Scientist: The target is a DUF1871 domain-containing protein from Planomicrobium: MVNEEMNKQAGIIMEEWDPLALGGGMYSNPIIDVIEQLQLLDDPSGLAKQIQSIYQISFGIWIPLEKCVAVSYKLLALKFEAKNII

The starting antibody Fv, numbered sequentially along each chain, is: VH: QVQLVQSGAEVKKPGSSVKVSCKASGGIFSDLVISWVRQAPGQGLEWMGWIDAGNGVTNYAQKFQGRVIITADESSNTAYMELNSLKSEDTAVYYCAKDKIEELGEGGLPMSVAFDIWGQGTMVTVSS VL: DIVLTQTPLSLPVSLGDQASISCRSSQSLVAILGIEQLHWYLQKPGQSPKLLIYKVSDRHSGVPDRFSGSGSGTDFTLKISRVEAEDLGVYFCSQRSLGNKITFGAGTKLELK

Structure prediction before any mutation:
């Protein structure tokens, strides 16, 4: 239940992020992979590096790491709030 | 300018493995993305996979998933391609090639485009 | 995988002829940052492939302006305005699309009549 709502909200964050300005629906596969990494990782730096790699695999583009860190903080805030962890 | 120099020709038996090396010089190895591309005699080009030498990320063609392992060793500036369970159909020249990287879009995002530097090729012959 | 179909597979020419090689993709190539990832290589006998044209129409450093690329979506063309002896060999188109995976066309052999 909590994981389903977290995954839904994480997907919304990642679709809105749109780091390549492609518009809606172009990120389905990388977003799935990011959500899987969000399940496994609790540190912003580690998650950011995974996000950068995931988008390289999908697009051959290196999203600047600072942008990946910024979105990682949003995802982890969602994850920790969903777990009721401060 | 980056140069890619590959290991010498190999003759292998079916069922064995081969590991081809690709040594880079003239640039920063951790900036390179290196692909492996093969060409059977008289045939076209077939991409096998790439590795980002800086972060170790790999991507493989589906045909080779589970049989190919691409690695990079920064201490020797060398990428490797290992192909397992060899068959006679694997007889080919194996090339390494590096990505041309361009900064594109607003803010200059680095993007992989074509292969601008190729190794000389390594002939691998698989015969009984 | 995206399949690239080149035509013709063999293109006999006389020196000085105009030559045109077609590459058709099985799916429309997605433009990322305004870029279609369709590239052309030349492989001369006994040599490694060399980059000619990348991103549909951009000439690689040192490539003569008699080479031009064009097209979009599924249909792409390499043209040589006046074939020279050094242009003989096999031409490959290549793509890099979503999934950052690469495929090649089967090649077009440019050869003397």
């Amino acid at each position: 239940m909590v994981n389903e709502e977290m995954n839904k909200q994480a997907g919304i964050i990642m679709e809105e992020w749109d780091p390549l300005a492609l518009g809606g629906g172009m990120y389905s596969n990388p977003i799935i992979d990011v959500i899987e990494q969000l399940q496994l990782l609790d540190d912003p730096s580690g998650l950011a590096k995974q996000i950068q790699s995931i988008y390289q695999i999908s697009f051959g583009i290196w999203i600047p790491l600072e942008k990946c860190v910024a979105v990682s903080y949003k995802l982890l805030a969602l994850k920790f709030e969903a777990k009721n962890i401060i | 300018q980056v140069q890619l120099v590959q290991s010498g020709a190999e003759v292998k038996k079916p069922g064995s493995s081969v590991k081809v090396s690709c040594k880079a010089s003239g640039g920063i190895f951790s900036d390179l993305v290196i692909s492996w591309v093969r060409q059977a005699p008289g045939q076209g080009l077939e991409w096998m996979g790439w590795i980002d030498a800086g972060n170790g990320v790999t991507n493989y063609a589906q045909k080779f998933q589970g049989r190919v392992i691409i690695t990079a060793d920064e201490s020797s500036n060398t990428a490797y391609m290992e192909l397992n369970s060899l068959k006679s159909e694997d007889t080919a020249v194996y090339y390494c090639a590096k990505d041309k990287i361009e900064e594109l879009g607003e803010g200059g995002l680095p993007m992989s485009v074509a292969f601008d530097i190729w190794g000389q090729g390594t002939m691998v012959t698989v015969s009984s | 995988d995206i399949v690239l179909t080149q035509t013709p597979l063999s293109l006999p020419v006389s020196l000085g002829d105009q030559a045109s090689i077609s590459c058709r993709s099985s799916q429309s190539l997605v433009a990322i940052l305004g870029i279609e990832q369709l590239h052309w290589y030349l492989q001369k006998p006994g040599q490694s492939p060399k980059l000619l044209i990348y991103k549909v129409s951009d000439r690689h450093s040192g490539v003569p302006d008699r080479f031009s690329g064009s097209g979009s979506g599924t249909d792409f063309t390499l043209k040589i305005s006046r074939v020279e002896a050094e242009d003989l060999g096999v031409y490959f188109c290549s793509q890099r699309s979503l999934g950052n995976k690469i495929t090649f066309g089967a090649g077009t052999k440019l050869e003397l009549k």

Colleague: The structures and effects here all come from computational prediction, with no binding measurements behind them.

Scientist: The first round is H:W50F, in CDR-H2, where the tryptophan rests against target Q56 and I57. How would you characterise its impact on the bound state?

Colleague: The bound state is predicted to be essentially unaltered, so the baseline stands. Phenylalanine only grazes Q56 and L:N100 loses target G60, but the smaller ring seems adequate.

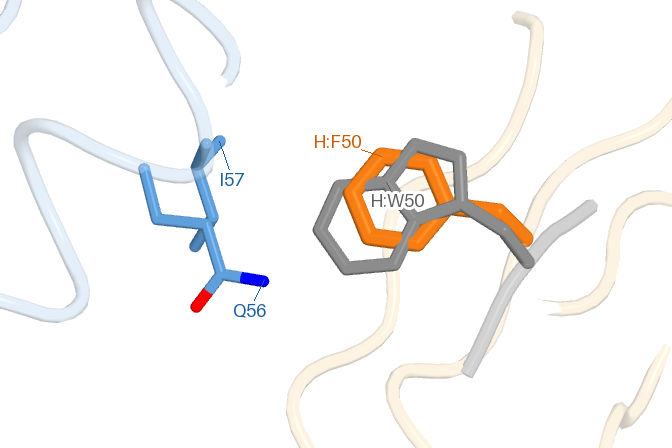
H:W50F beside target Q56 and I57, with the old side chain gray, the new one orange and target residues blue. These views use one predicted model apiece and draw its polar contacts as dashes; the text goes by what most predictions agree on, which may be fewer bonds.

Scientist: H:V33T in CDR-H1 comes with H:V57W in CDR-H2. The valines contact target W62 and I57, respectively. Is binding diminished?

Colleague: Yes, predicted binding is greatly diminished, and no reliable bound arrangement emerges. Tryptophan may crowd the surface, or threonine's hydroxyl may suit W62 poorly; the pair leaves that unresolved.

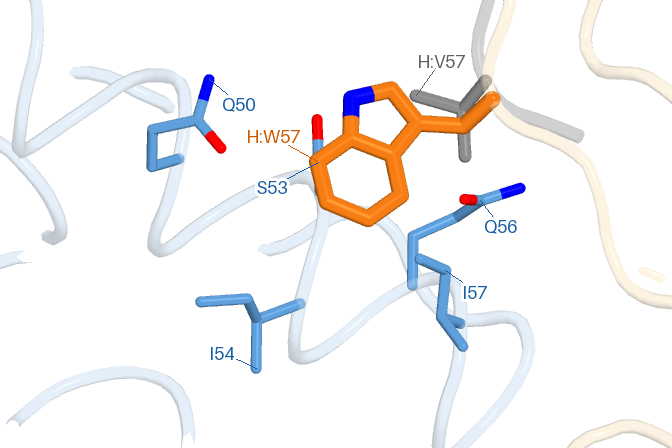
H:V57W with target Q50, S53, I54, Q56 and I57.

Scientist: Now H:V33T accompanies H:L109I in CDR-H3, where leucine lies against target I61 and P64. What is the expected outcome?

Colleague: Binding is likely impaired relative to the baseline. Threonine only skims W62, and isoleucine only skims I61 and W62. Looser nonpolar packing at either position could be responsible.

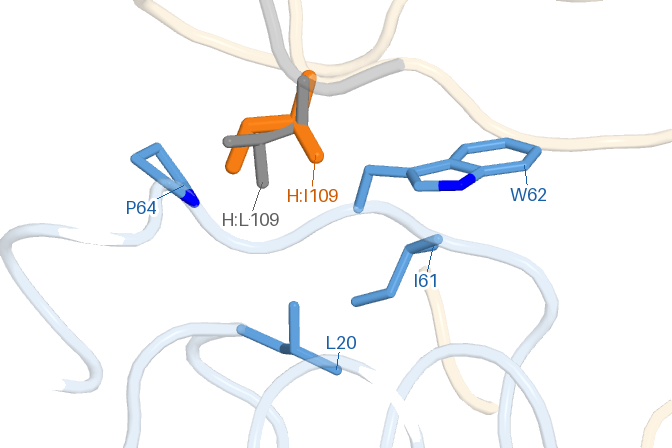
H:L109I with target L20, I61, W62 and P64.

Scientist: L:L33D replaces a CDR-L1 leucine that touches target I61. In which direction does it push binding?

Colleague: Sharply downward in the prediction, with no trustworthy placement of the antibody. A carboxylate beside a hydrophobic patch would probably shed water without gaining a charged partner.

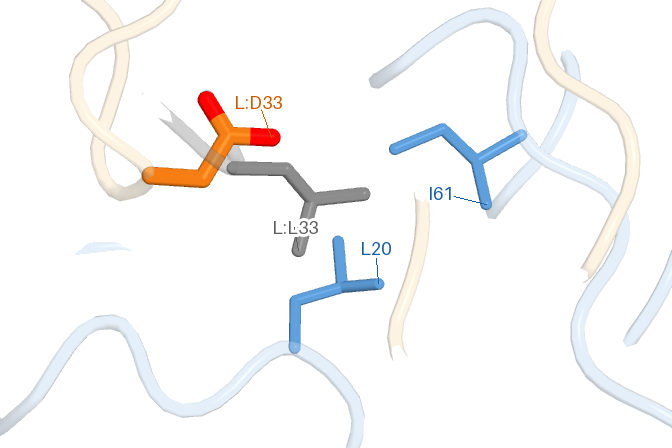
L:L33D laid onto the earlier design's pose, with target L20 and I61.

Scientist: H:L109V alone changes the leucine against target I61 and P64. Characterise its effect.

Colleague: Strongly unfavourable: predicted binding suffers badly, and the complex cannot be modelled with confidence. Valine is also hydrophobic, so the likely problem is its shorter reach or its branching near the backbone.

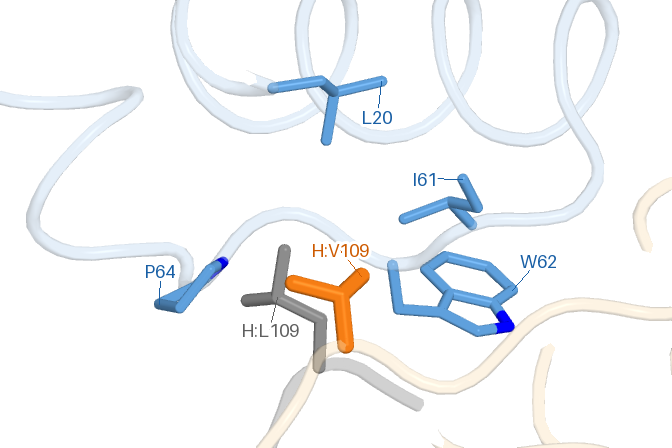
H:L109V with target L20, I61, W62 and P64.

Scientist: Consider H:P110K with H:S112A in CDR-H3. Proline contacts target W62 and shares a backbone hydrogen bond with it, while serine's backbone bonds to that of G60. Does this undermine what the baseline does well?

Colleague: No, it is predicted to build on it, and both substitutions enter the baseline. The backbone bonds persist, lysine still contacts W62, alanine now does too, and L:I32 gains target I61. A snugger nonpolar fit around W62 may help, though neither substitution can be credited alone.

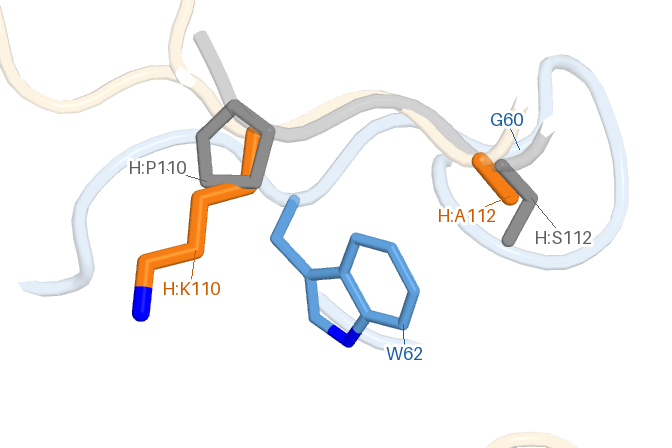
H:P110K and H:S112A with target G60 and W62.

Scientist: H:I101W changes a CDR-H3 contact with target W62, and L:L33R replaces the leucine that now leans on target L20. What happens to the bound state?

Colleague: Its modelled stability barely moves, and the baseline stays. Tryptophan keeps W62, while arginine brushes P19 and L20. The heavy chain gains contacts with target S53, I61 and K67, but H:V33 and H:A112 lose W62, so the changes may cancel.

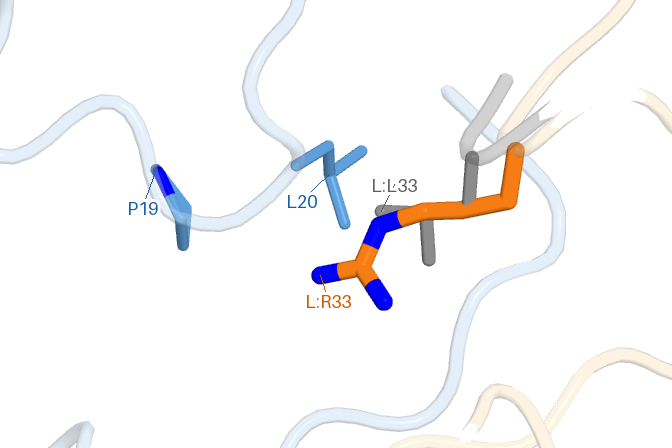
L:L33R with target P19 and L20.

Scientist: H:N59Y enlarges a CDR-H2 residue that just reaches target I57. Is binding diminished?

Colleague: No, it is predicted to hold about level, and the baseline is unchanged. Tyrosine settles against I57, but the light chain loses contacts, including L:G99's backbone bond to target S58, possibly offsetting the gain.

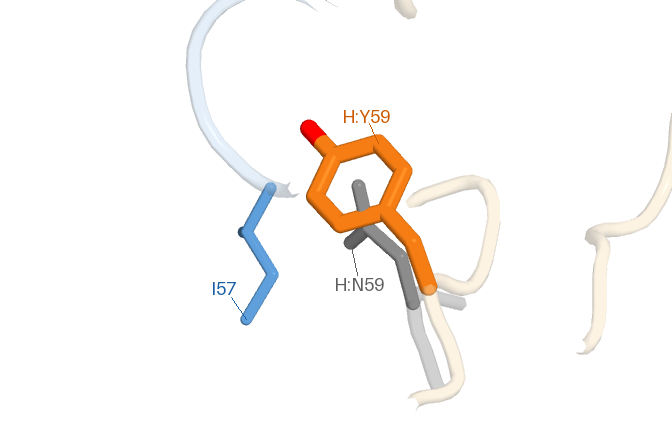
H:N59Y with target I57.

Scientist: What outcome do you expect from H:V33M, at the valine against target W62?

Colleague: Binding is likely comparable to the baseline, which keeps valine. Flexible, nonpolar methionine maintains the W62 contact. H:D52 and H:N55 lose their hydrogen bonds to target Q56, apparently at little net cost.

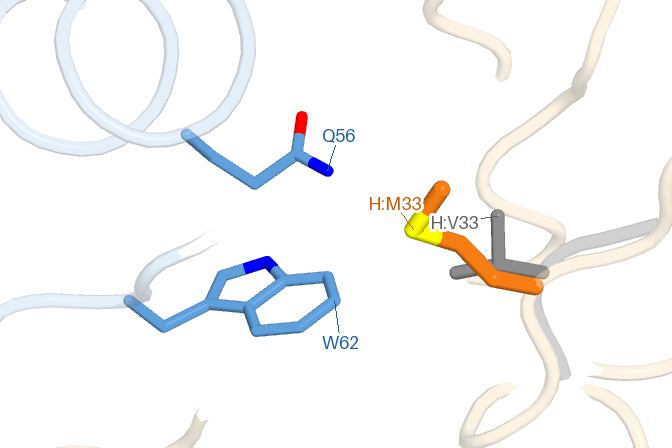
H:V33M with target Q56 and W62.

Scientist: H:L109I returns, with L:N100V in CDR-L3. The leucine now contacts target I61, I63 and P64; the asparagine bonds to Q56's backbone and touches F59 and G60. Which way does binding move?

Colleague: Nowhere much; in the prediction it stays put, as does the baseline. Isoleucine brushes a broad patch, while valine meets S58 and F59 without the Q56 bond. A new hydrogen bond from H:N59 to target I57's backbone may compensate.

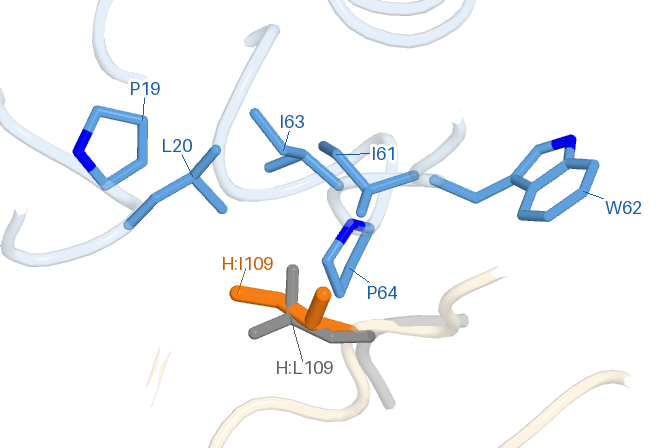
H:L109I with target P19, L20, I61, W62, I63 and P64.

Scientist: Characterise H:L109D with L:N100D, replacing that same leucine by target I61, I63 and P64 and the asparagine bonded to Q56.

Colleague: Unfavourable: predicted binding suffers. H:D109 forms a salt bridge with target K67 but gives up the hydrophobic contacts. L:D100 keeps F59 and G60 but cannot donate asparagine's hydrogen bond. The salt bridge seemingly fails to repay the combined losses.

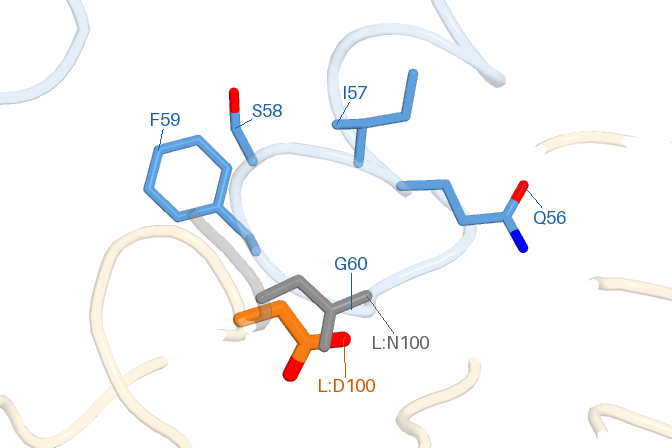
L:N100D with target Q56, I57, S58, F59 and G60.

Scientist: H:V57I alters the contact with target I57, and L:N100K the contacts with Q56, F59 and G60. Do they undermine the baseline?

Colleague: No, the variant is predicted to keep pace without displacing it. Isoleucine adds target S53, while lysine finds no lasting partner. The asparagine's bond thus looks dispensable, at least in this pairing.

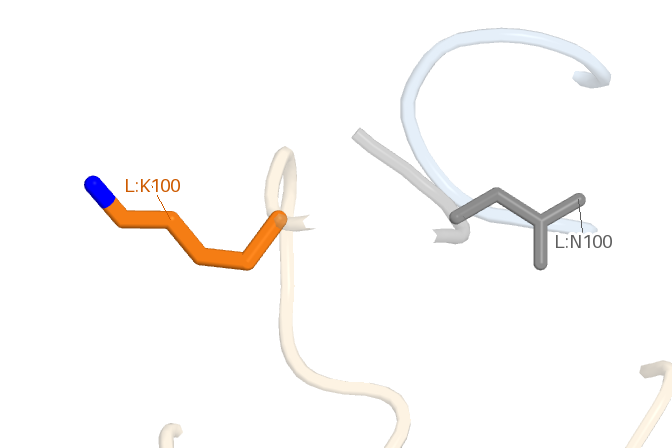
L:N100K, with the old binder laid onto the new pose and no target residue close enough to draw.

Scientist: L:L33T comes with L:L98F in CDR-L3. These leucines contact target L20 and F59, respectively. How is the bound state affected?

Colleague: Its predicted stability is about the same, so neither is adopted. Threonine grazes L22 and I61, and phenylalanine makes no consistent contact. New contacts from CDR-H3 to target I61 and K67 may balance the losses.

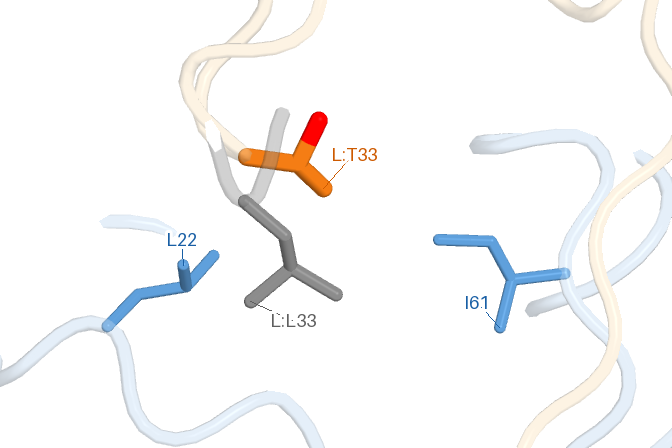
L:L33T, with the old binder laid onto the new pose, beside target L22 and I61.

Scientist: H:G107D in CDR-H3 is paired with L:S97N in CDR-L3. The originals lightly touch target P64 and S58, respectively. Is binding diminished?

Colleague: No, predicted binding is enhanced, and both join the baseline. Aspartate brushes P64 and K67, and asparagine still skims S58. Attraction to K67 is plausible, but such faint contacts neither explain the gain nor show which substitution matters.

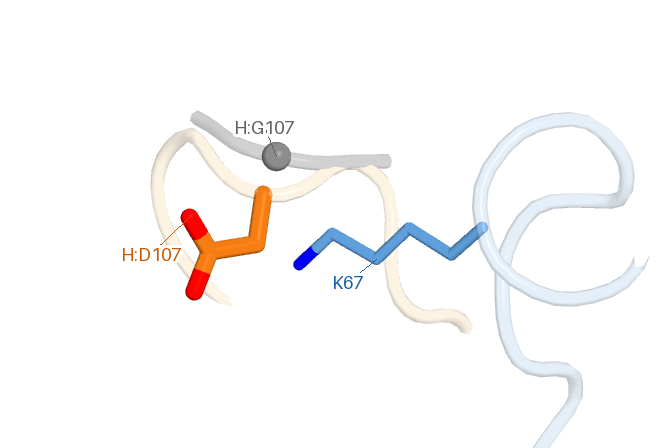
H:G107D with target K67.

Scientist: What is the expected outcome of H:L109F, at the leucine against target I61, I63 and P64?

Colleague: Binding is likely improved, and this becomes the baseline. Phenylalanine keeps I63 and P64 and trades I61 for L20 and K67, although L:I32 loses target L22 and F59. The broad ring probably spans this largely nonpolar patch better than leucine.

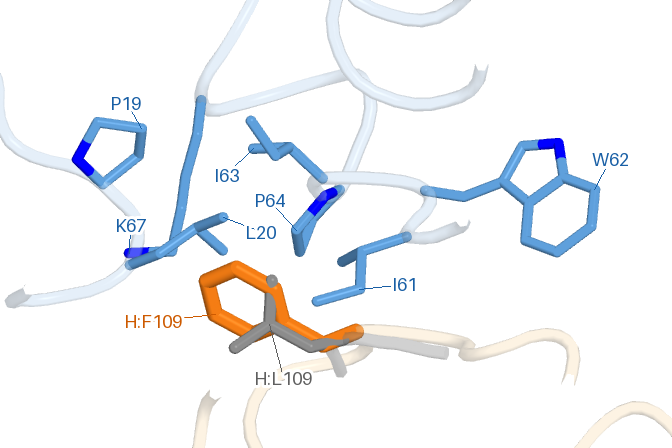
H:L109F with target P19, L20, I61, W62, I63, P64 and K67.

Scientist: H:F109V replaces that ring against target L20, I63, P64 and K67. Which way does it push binding?

Colleague: Downward, by prediction. Valine only grazes I61, W62 and P64. H:D107 gains a salt bridge with target K67, but that apparently cannot replace the ring's packing.

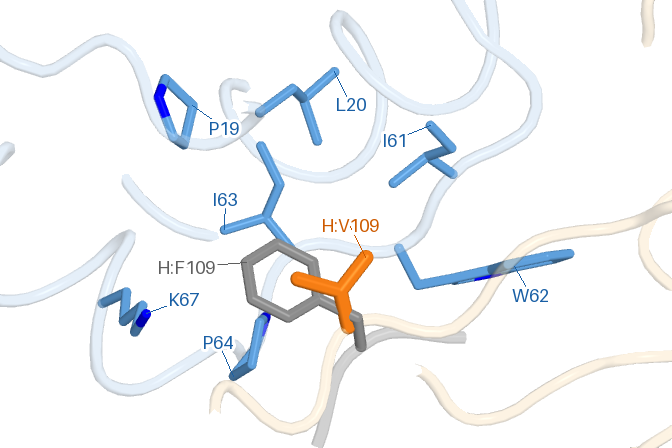
H:F109V with target P19, L20, I61, W62, I63, P64 and K67.

Scientist: And how would you characterise H:F109S, at the same contact with target L20, I63, P64 and K67?

Colleague: Unfavourable: modelled binding suffers, so phenylalanine stays. Serine makes only glancing contact from I61 through P64, and H:D107 again pairs with K67. Since both nonpolar valine and polar serine fall short, size appears to matter here.

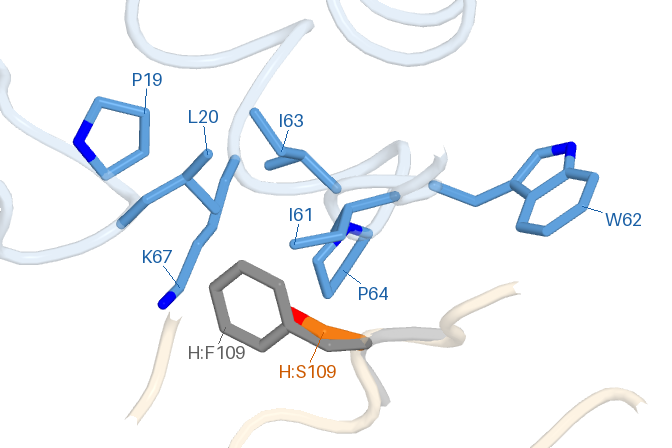
H:F109S with target P19, L20, I61, W62, I63, P64 and K67.

Scientist: L:L33V shortens the leucine now touching target L20 and I61. Does it undermine the baseline?

Colleague: No, it is expected to keep pace, and leucine is retained. Valine holds both contacts, though L:I32 loses them. With arginine and threonine also tolerated in paired substitutions, aspartate's effect probably reflects its negative charge more than its size.

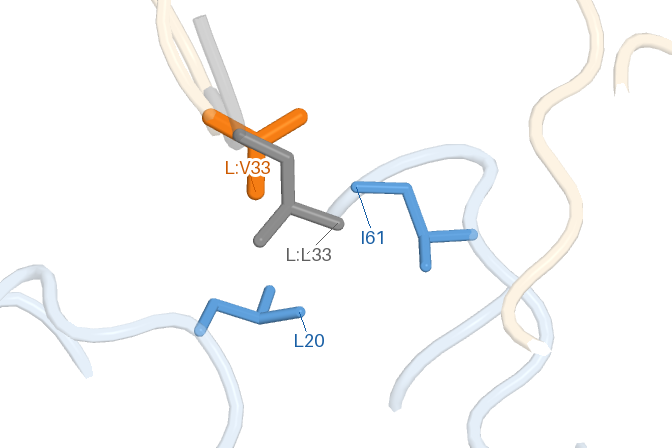
L:L33V with target L20 and I61.

Scientist: Which design comes out best overall?

Colleague: The one carrying H:G107D, H:L109F, H:P110K, H:S112A and L:S97N. Its interface is confidently modelled, and it is predicted to bind far better than the start: VH: QVQLVQSGAEVKKPGSSVKVSCKASGGIFSDLVISWVRQAPGQGLEWMGWIDAGNGVTNYAQKFQGRVIITADESSNTAYMELNSLKSEDTAVYYCAKDKIEELGEDGFKMAVAFDIWGQGTMVTVSS VL: DIVLTQTPLSLPVSLGDQASISCRSSQSLVAILGIEQLHWYLQKPGQSPKLLIYKVSDRHSGVPDRFSGSGSGTDFTLKISRVEAEDLGVYFCSQRNLGNKITFGAGTKLELK

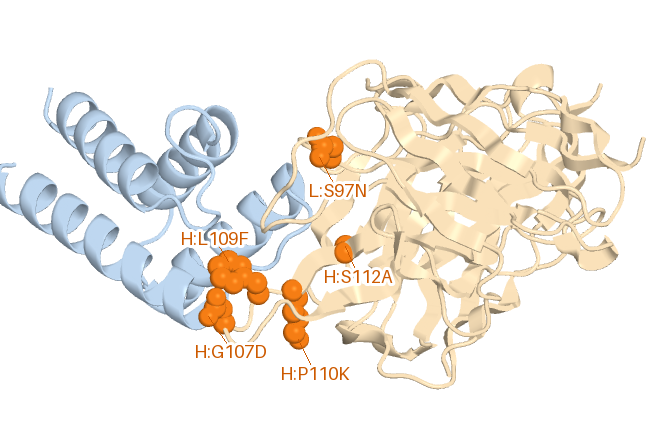
The whole final complex, with the target pale blue, the binder pale orange and side chains that differ from the start as orange spheres.

Scientist: What does this target want from a binder?

Colleague: The predictions favour nonpolar packing around backbone hydrogen bonds, from H:K110 to target W62, H:A112 to G60 and L:G99 to S58. The clearest side-chain preference is for a large hydrophobic residue at H:109, with phenylalanine across target L20, I63, P64 and K67 the best tried. H:V33, H:I101, H:K110 and H:A112 surround target W62, while H:M111, L:I32 and L:L33 cover I61, and L:L98 meets F59. Target Q56 and I57 take an aromatic at H:50, a modest aliphatic at H:57, and hydrogen bonds from H:D52, H:N55 and L:N100, though those bonds appear negotiable. H:D107 near target K67 is favoured together with L:N97.

The predictions argue against valine or serine at H:109, aspartate at L:33, and trading hydrophobic coverage for a salt bridge. Threonine at H:33, tryptophan at H:57 and aspartate at H:109 or L:100 also warrant caution, though each appears only alongside another substitution.